# Nanobody design against a Psychrosphaera HPt domain-containing protein

Target, an HPt domain-containing protein from Psychrosphaera: MTIAALQSIDGLDLKTGLTNCMDDEQLYKDVISMFVIQLDQDIPMVRQFYNTQDWIGLGKACHGIKGAAASVGAHIVQDASAELEKAGKENNGDVINSQFEQYIVLLESFKAQISAAI

Starting nanobody, numbered sequentially along the chain: QVQLVESGGGLVQAGGSLRLSCAASRSYVTIIGAGWYRQAPGKQRELVADISSDGSINYADSVKGRFTIARDNAKNTAYLQMNSLKPEDTAVYYCNALLQFLFEFRLWGQGTQVTVSS

Computed backbone of the complex, before any changes:
Amino acid sequence: MTIAALQSIDGLDLKTGLTNCMDDEQLYKDVISMFVIQLDQDIPMVRQFYNTQDWIGLGKACHGIKGAAASVGAHIVQDASAELEKAGKENNGDVINSQFEQYIVLLESFKAQISAAI
Amino acid sequence: QVQLVESGGGLVQAGGSLRLSCAASRSYVTIIGAGWYRQAPGKQRELVADISSDGSINYADSVKGRFTIARDNAKNTAYLQMNSLKPEDTAVYYCNALLQFLFEFRLWGQGTQVTVSS
């Protein structure tokens, strides 16, 4: 079991994620693997919403990522997603433009780090 | 790791019927939506039938009236009933399911071969 490798990921609160999975390490490994799969699918979708300036759609996509991040304990992703969700609901392209590339880098980083650890 | 398993494929004569099944490898995830896709050699994967989480159903024109998609919540399984099969229905059939546990995510199955002989 490689759960100890996950402890090295900044912004991943392993204790919270395990609590959400009833302290079952194998269940958590399955759930965080699902998170990686969801990120792999969501990143192109968020890019598409950004590229077409569909801020409402982008906000809805970030709402979904926020919930998944909360479930696994990825609080940095959760917080960044919440900011973009809010900006999307407010149709605030200026905030979205200022944060978008950082957000994608963050998502790709978490996807890569988790994939390597599990 | 959570996987989708398709079953029910095989060899059948033209005019025959097959029923494909799609189930998740873990009981704690729920299939809340599903689609069937097919890919013949040298061709792109194409949508055959889809049942959304709200129960909305969509069929490709080429299969309307012959194929029926359904979701059985009690068995946590999606089905594709294929009647009046034709040689042009020969393909590998893939399930793509929307799954839920703590959050929503999608998976592809590995595919099941359907071969319709004249």

All structures and binding outcomes here are computed predictions, untested by experiment.

## 1. p.Phe105Arg

Binder Phe105, in CDR3, rests against the target's Met34 and Gln38. With arginine there, predicted affinity is lower, and the starting design remains the incumbent. The variant has no reliable modelled pose. A charged side chain is probably a poor cover for the nonpolar methionine.

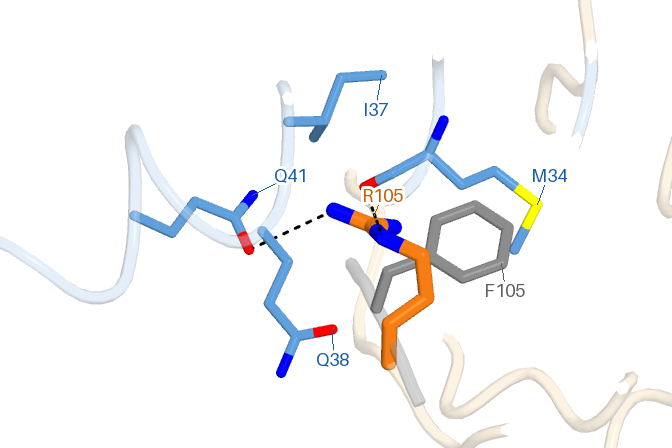
The p.Phe105Arg swap near target Met34, Ile37, Gln38 and Gln41, with the old side chain gray, the new one orange and the target blue. Here and below, any dashes link polar atoms that lie close in one sampled model; a bond that most other predictions lack is treated as absent in the text.

## 2. p.Phe101Ile/p.Phe103Ile

In the binder's CDR3, Phe101 touches target Leu27 and Val31, while Phe103 sits among target Val31, Met34, Phe35, Ala68 and Ser71. Swapping both for isoleucine lowers predicted affinity, and the binding position becomes uncertain. Isoleucine is hydrophobic but may lack the reach of these rings. The loss cannot be assigned to either swap individually.

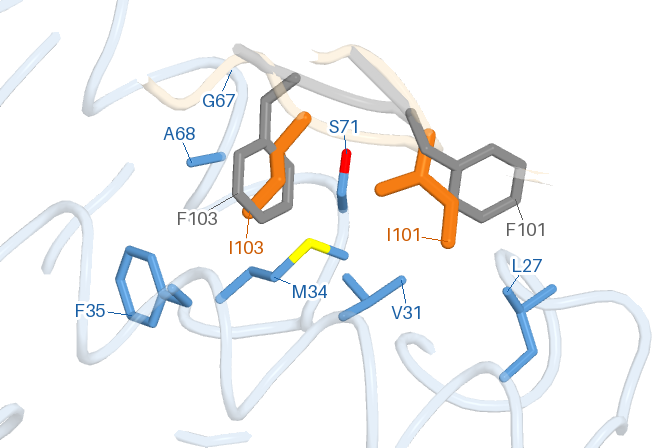
The p.Phe101Ile/p.Phe103Ile swaps beside target Leu27, Val31, Met34, Phe35 and Ala68.

## 3. p.Phe103Met

This variant changes only binder Phe103, in its largely nonpolar site around target Val31, Met34 and Phe35. Predicted affinity falls, and the complex cannot be modelled with confidence. Methionine is long and greasy, which suggests that the site needs a broad, rigid ring as well as hydrophobicity.

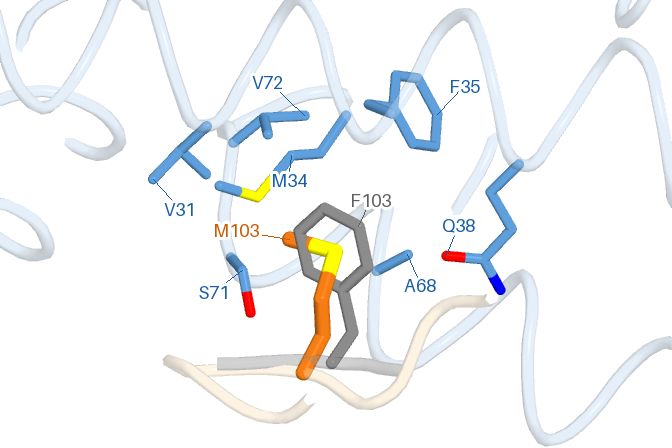
The p.Phe103Met swap among target Val31, Met34, Phe35, Ala68 and Ser71.

## 4. p.Leu102Ile

Binder Leu102, between the CDR3 rings at 101 and 103, contacts target Val31 and Ser71. Its isomer isoleucine gives lower predicted affinity, with no dependable pose. The size is unchanged, so shape is the likely cause: branching next to the backbone may disturb the loop or its fit.

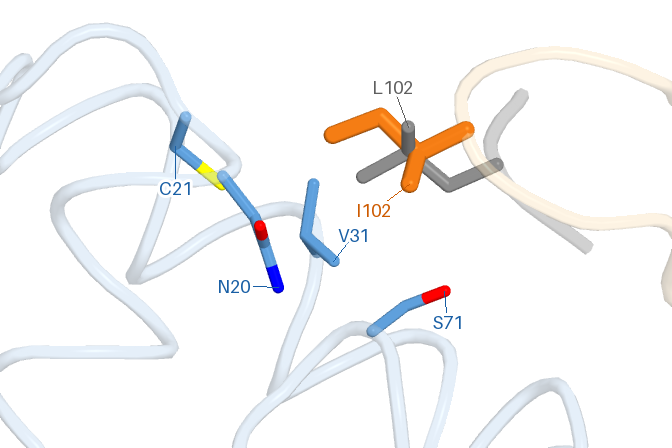
The p.Leu102Ile swap near target Asn20, Cys21, Val31 and Ser71.

## 5. p.Leu102Ile/p.Phe103Thr

Binder Leu102 and Phe103 both touch target Val31 and Ser71, with the ring extending to Met34, Phe35 and Ala68. The double variant is lower in predicted affinity, and its placement is unresolved. A small, polar threonine would probably leave the ring's site underfilled, but the isoleucine is already unfavorable alone, so threonine's share is unknown.

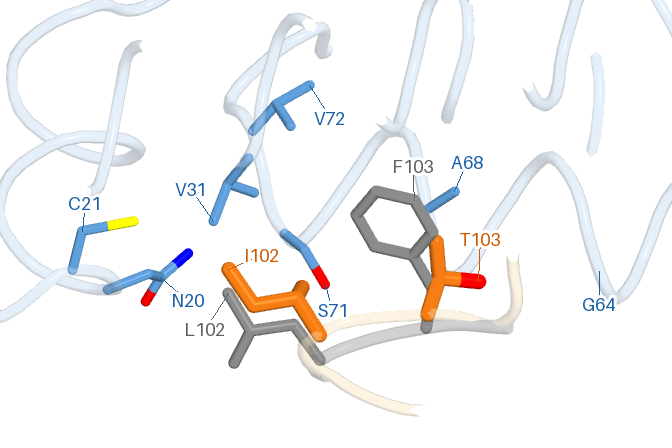
The p.Leu102Ile/p.Phe103Thr variant laid onto the earlier design's pose, near target Asn20, Val31, Ala68 and Ser71.

## 6. p.Glu104Pro

Binder Glu104, in CDR3, only grazes target Gln38. Proline leaves predicted affinity about the same, and the incumbent stays. The new residue makes the same marginal contact. The acid apparently contributes little, and the loop seems to accept proline's restricted backbone here.

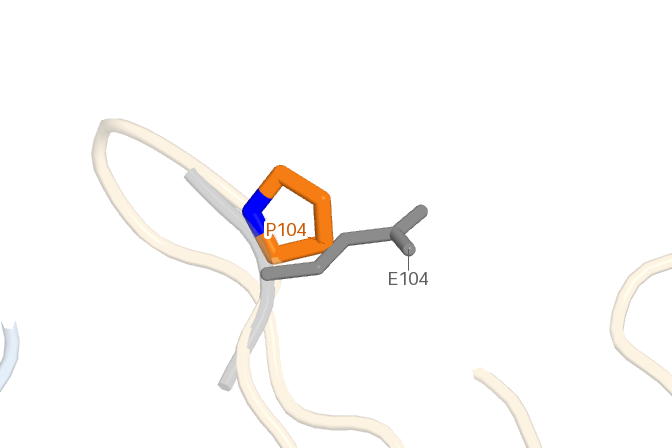
The p.Glu104Pro swap, with no target residue close enough to be drawn.

## 7. p.Leu102Gly

Here glycine removes the side chain that binder Leu102 sets against target Val31 and Ser71. Predicted affinity drops, and no convincing pose emerges. Lost nonpolar contact and a more flexible loop are both plausible causes.

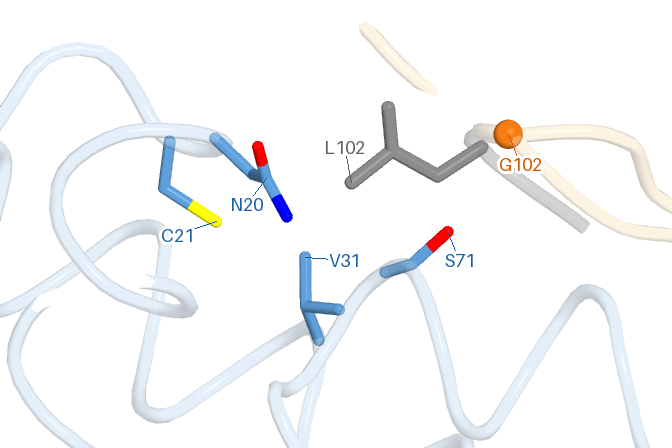
The p.Leu102Gly swap near target Asn20, Cys21, Val31 and Ser71.

## 8. p.Phe105Leu

Leucine replaces the binder ring that lies against target Met34 and Gln38. Predicted affinity is much higher, and this variant becomes the incumbent.

Binder Leu105 keeps both partners and adds target Ile37, while binder Tyr28 loses its contact with target Met34. A compact, branched hydrocarbon seems to fit this helical surface better than a flat ring, while keeping the nonpolar character that arginine lacks.

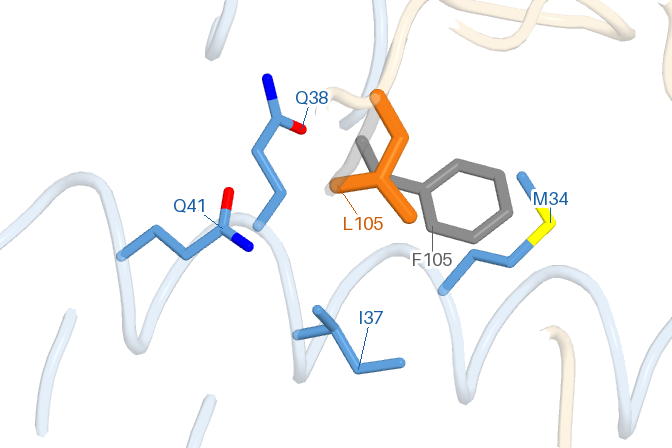
The p.Phe105Leu swap beside target Met34, Ile37, Gln38 and Gln41.

## 9. p.Tyr28Asp/p.Glu104Tyr

In the incumbent, CDR1 Tyr28 lies against target Leu27 and Asp30 and hydrogen-bonds to the latter, while binder Glu104 brushes target Gln38. Together the swaps give far lower predicted affinity and no trustworthy pose. Aspartate removes a ring and would put a negative charge near target Asp30, which makes it a plausible cause, though the new tyrosine could also contribute.

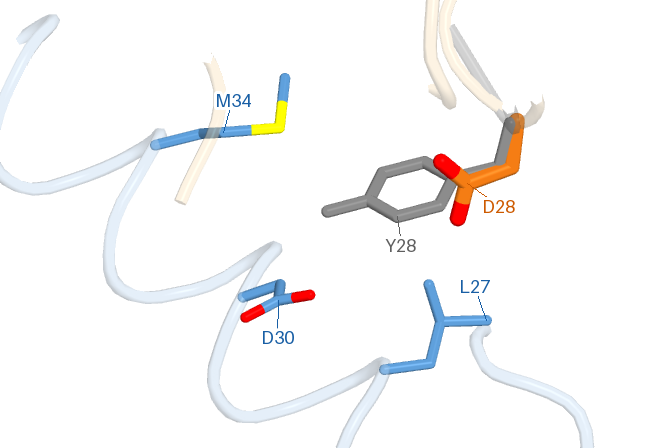
The p.Tyr28Asp swap laid onto the earlier design's pose, near target Leu27, Asp30 and Met34.

## 10. p.Phe103Ala

Binder Phe103 now touches target Val31, Met34, Phe35, Gln38 and Ala68. Trimming it to alanine lowers predicted affinity sharply, and the docking becomes uncertain. A methyl group would leave most of this site empty. Together with the methionine variant, this suggests that the ring anchors the interface.

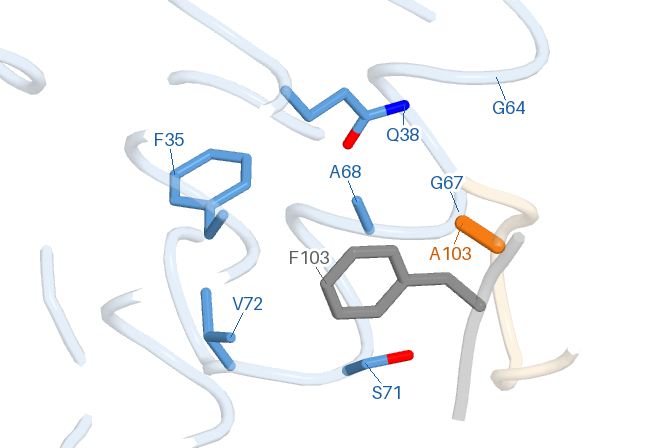
The p.Phe103Ala variant laid onto the earlier design's pose, near target Phe35, Gln38, Ala68 and Ser71.

## 11. p.Tyr28Asp/p.Leu102Trp

Binder Tyr28 contacts target Leu27 and hydrogen-bonds to Asp30. Binder Leu102 meets target Asn20, Val31 and Ser71, with a backbone hydrogen bond to the serine. Predicted affinity is much lower with both swapped, and the pose is again unreliable. Charge repulsion at binder position 28 and crowding at 102 are both possible, and this variant cannot separate them.

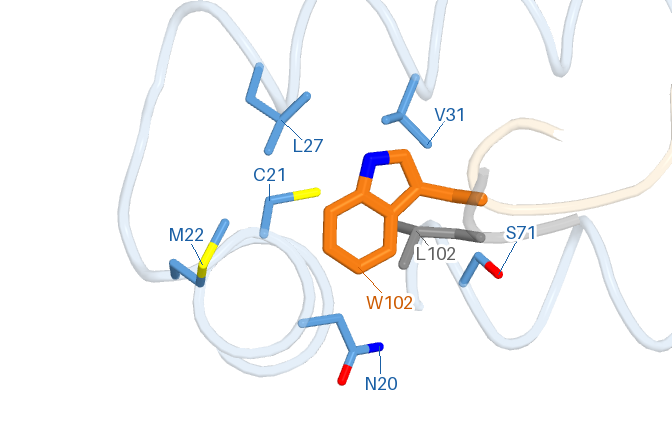
The p.Leu102Trp swap near target Asn20, Cys21, Leu27, Val31 and Ser71.

## 12. p.Val29Thr

Binder Val29, in CDR1, leans on target Met34. With threonine, predicted affinity is essentially unchanged, so the swap is not carried forward. The methionine contact persists. Threonine has nearly the shape of valine, and its hydroxyl appears to be tolerated here.

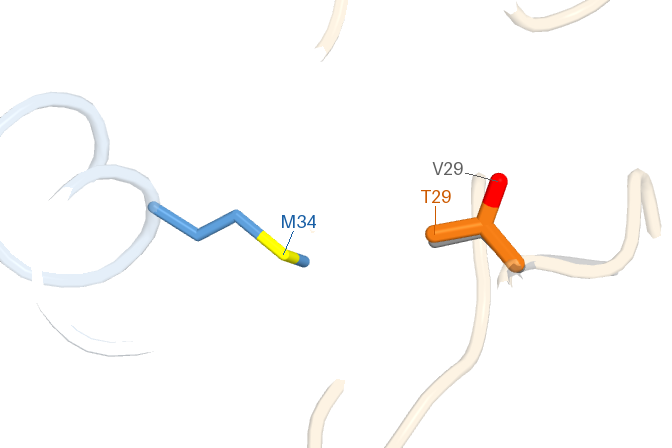
The p.Val29Thr swap next to target Met34.

## 13. p.Tyr28Trp

Tryptophan replaces binder Tyr28, which touches target Leu27 and hydrogen-bonds to Asp30. The result is higher predicted affinity and a new incumbent, which also retains Leu105.

Binder Trp28 covers target Leu27 and Asp30 and extends to Val31 and Met34. The hydrogen bond disappears, as does the contact between binder Leu102 and target Val31. Broader nonpolar coverage by the indole probably outweighs both losses.

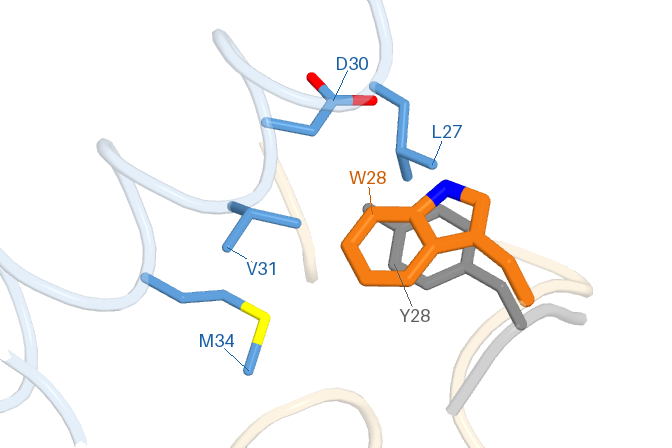
The p.Tyr28Trp swap against target Leu27, Asp30, Val31 and Met34.

## 14. p.Leu102Phe

Binder Leu102 now sits against target Asn20 and Ser71, keeping its backbone hydrogen bond to the serine. Phenylalanine brings a steep fall in predicted affinity and leaves the binding position in doubt. The ring may be too bulky. Since isoleucine and glycine also fare worse, this site seems to select for leucine's particular size and shape.

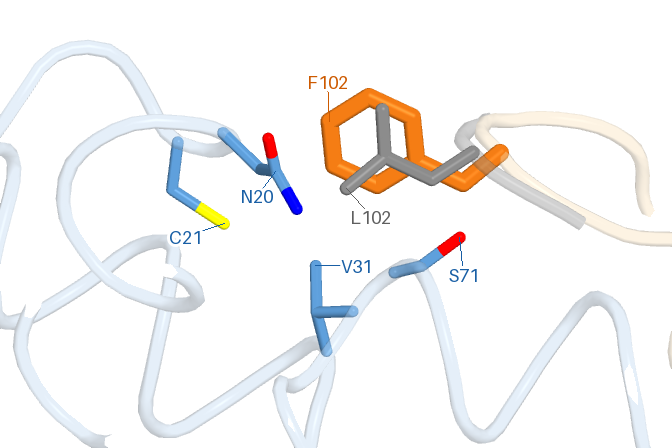
The p.Leu102Phe swap near target Asn20, Cys21, Val31 and Ser71.

## 15. p.Val29Leu/p.Gln100Lys

In the incumbent, neither CDR1 Val29 nor CDR3 Gln100 keeps a consistent contact with the target. Predicted affinity rises with the pair of swaps, and both pass into the new incumbent.

Binder Leu29 reaches target Met34, and framework Val2 gains a contact with target Asp30. Binder Lys100 still has no stable partner on the target. Leucine's extra length is a plausible explanation, but neither swap is tested alone, and lysine could act through charge or loop shape.

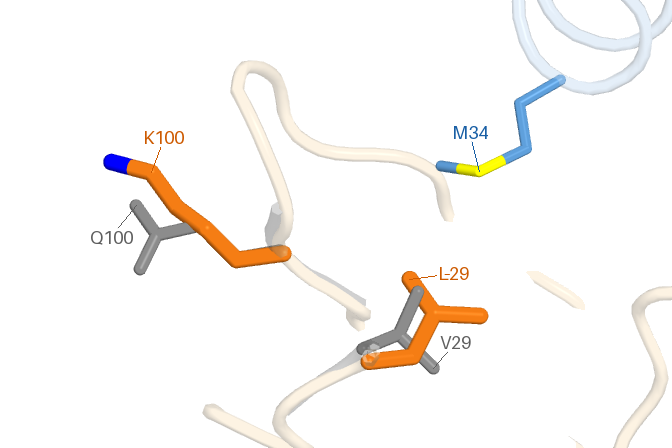
The p.Val29Leu/p.Gln100Lys swaps, shown with target Met34.

## 16. p.Asp54Gly/p.Ser56Thr

Binder Asp54 and Ser56 belong to CDR2 and make no lasting contact with the target. Predicted affinity holds about level after the swaps, and the incumbent is retained. The new residues do not engage the target either, consistent with CDR2 lying outside the interface.

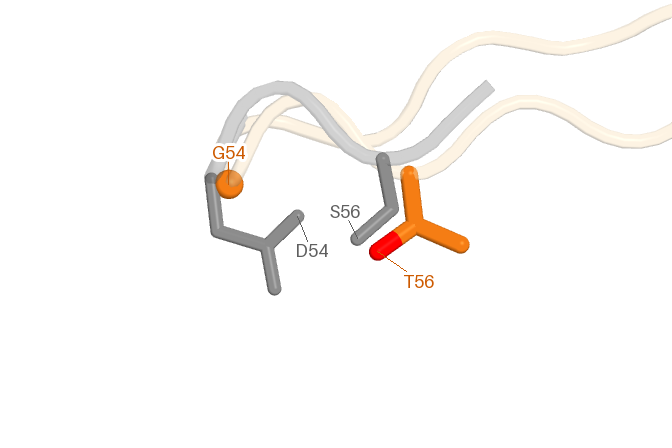
The p.Asp54Gly/p.Ser56Thr swaps, with no target residue near enough to be drawn.

## 17. p.Leu105Phe

This swap restores the original ring where binder Leu105 meets target Met34, Ile37 and Gln38. The variant has lower predicted affinity than the incumbent.

Binder Phe105 touches target Met34 and Ile37 but misses Gln38. Contacts return between binder Leu102 and target Val31, and between binder Leu107 and target Ile37, without making up the difference. Leucine is thus preferred in both backgrounds, probably for its overall fit, since the contact that the ring misses differs between them.

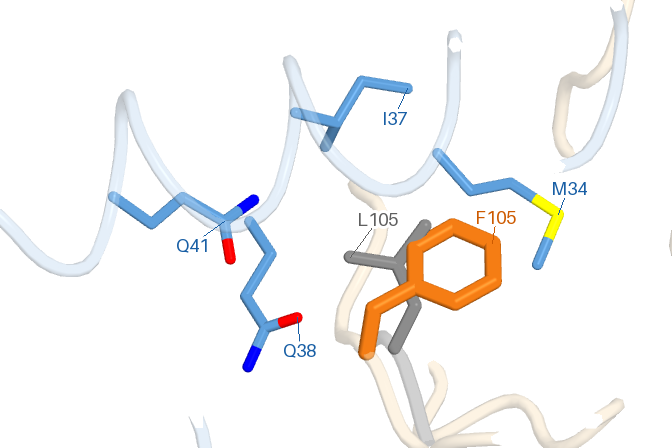
The p.Leu105Phe swap beside target Met34, Ile37, Gln38 and Gln41.

## 18. p.Trp28His

Binder Trp28 spans target Leu27, Asp30, Val31 and Met34. With histidine, predicted affinity is far lower, and the incumbent stands.

Binder His28 keeps only target Leu27 and Asp30, although binder Leu102 regains target Val31. The smaller, more polar ring appears unable to cover the hydrophobic stretch that the indole reaches.

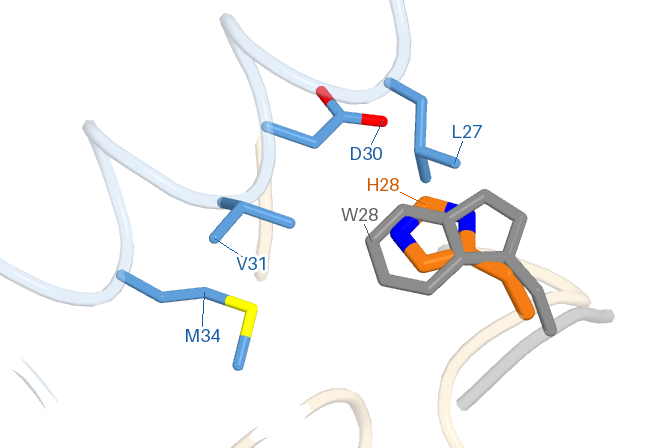
The p.Trp28His swap near target Leu27, Asp30, Val31 and Met34.

## The final design and what the target wants

The best design is variant 15, which carries p.Tyr28Trp/p.Val29Leu/p.Gln100Lys/p.Phe105Leu. Its predicted affinity is much higher than that of the starting nanobody, and its interface is modelled with confidence.

Final sequence: QVQLVESGGGLVQAGGSLRLSCAASRSWLTIIGAGWYRQAPGKQRELVADISSDGSINYADSVKGRFTIARDNAKNTAYLQMNSLKPEDTAVYYCNALLKFLFELRLWGQGTQVTVSS

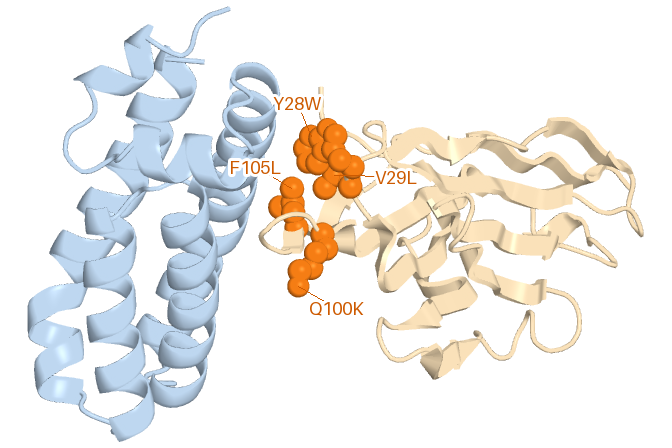
The whole final complex, with the target pale blue, the binder pale orange and the side chains that differ from the start as orange spheres.

The predictions favor closely fitted nonpolar side chains from CDR1 and CDR3 over the helical patch formed by target Leu27, Val31, Met34, Phe35 and Ile37. In CDR3 they favor phenylalanine at 103, reaching target Phe35 and Ala68, leucine at 102 against target Asn20 and Ser71, and leucine at 105 across target Met34, Ile37 and Gln38. Binder Phe101 covers target Leu27 and Val31, although it is never changed alone.

In CDR1 they favor tryptophan's large ring at 28. Leucine at 29 adds contact with target Met34, but its predicted benefit is seen only together with binder Lys100. The modelled interface also keeps a salt bridge from binder Arg26 to target Asp30 and a backbone hydrogen bond from binder Arg106 to target Gln41, neither tested by a swap.

On the binder, the predictions argue against smaller or non-aromatic residues at 103, isoleucine, glycine or a ring at 102, arginine or phenylalanine at 105, and histidine at 28. Aspartate at 28 is suspect too, though it appears only in double variants. Proline at 104 and the paired CDR2 swaps make little predicted difference.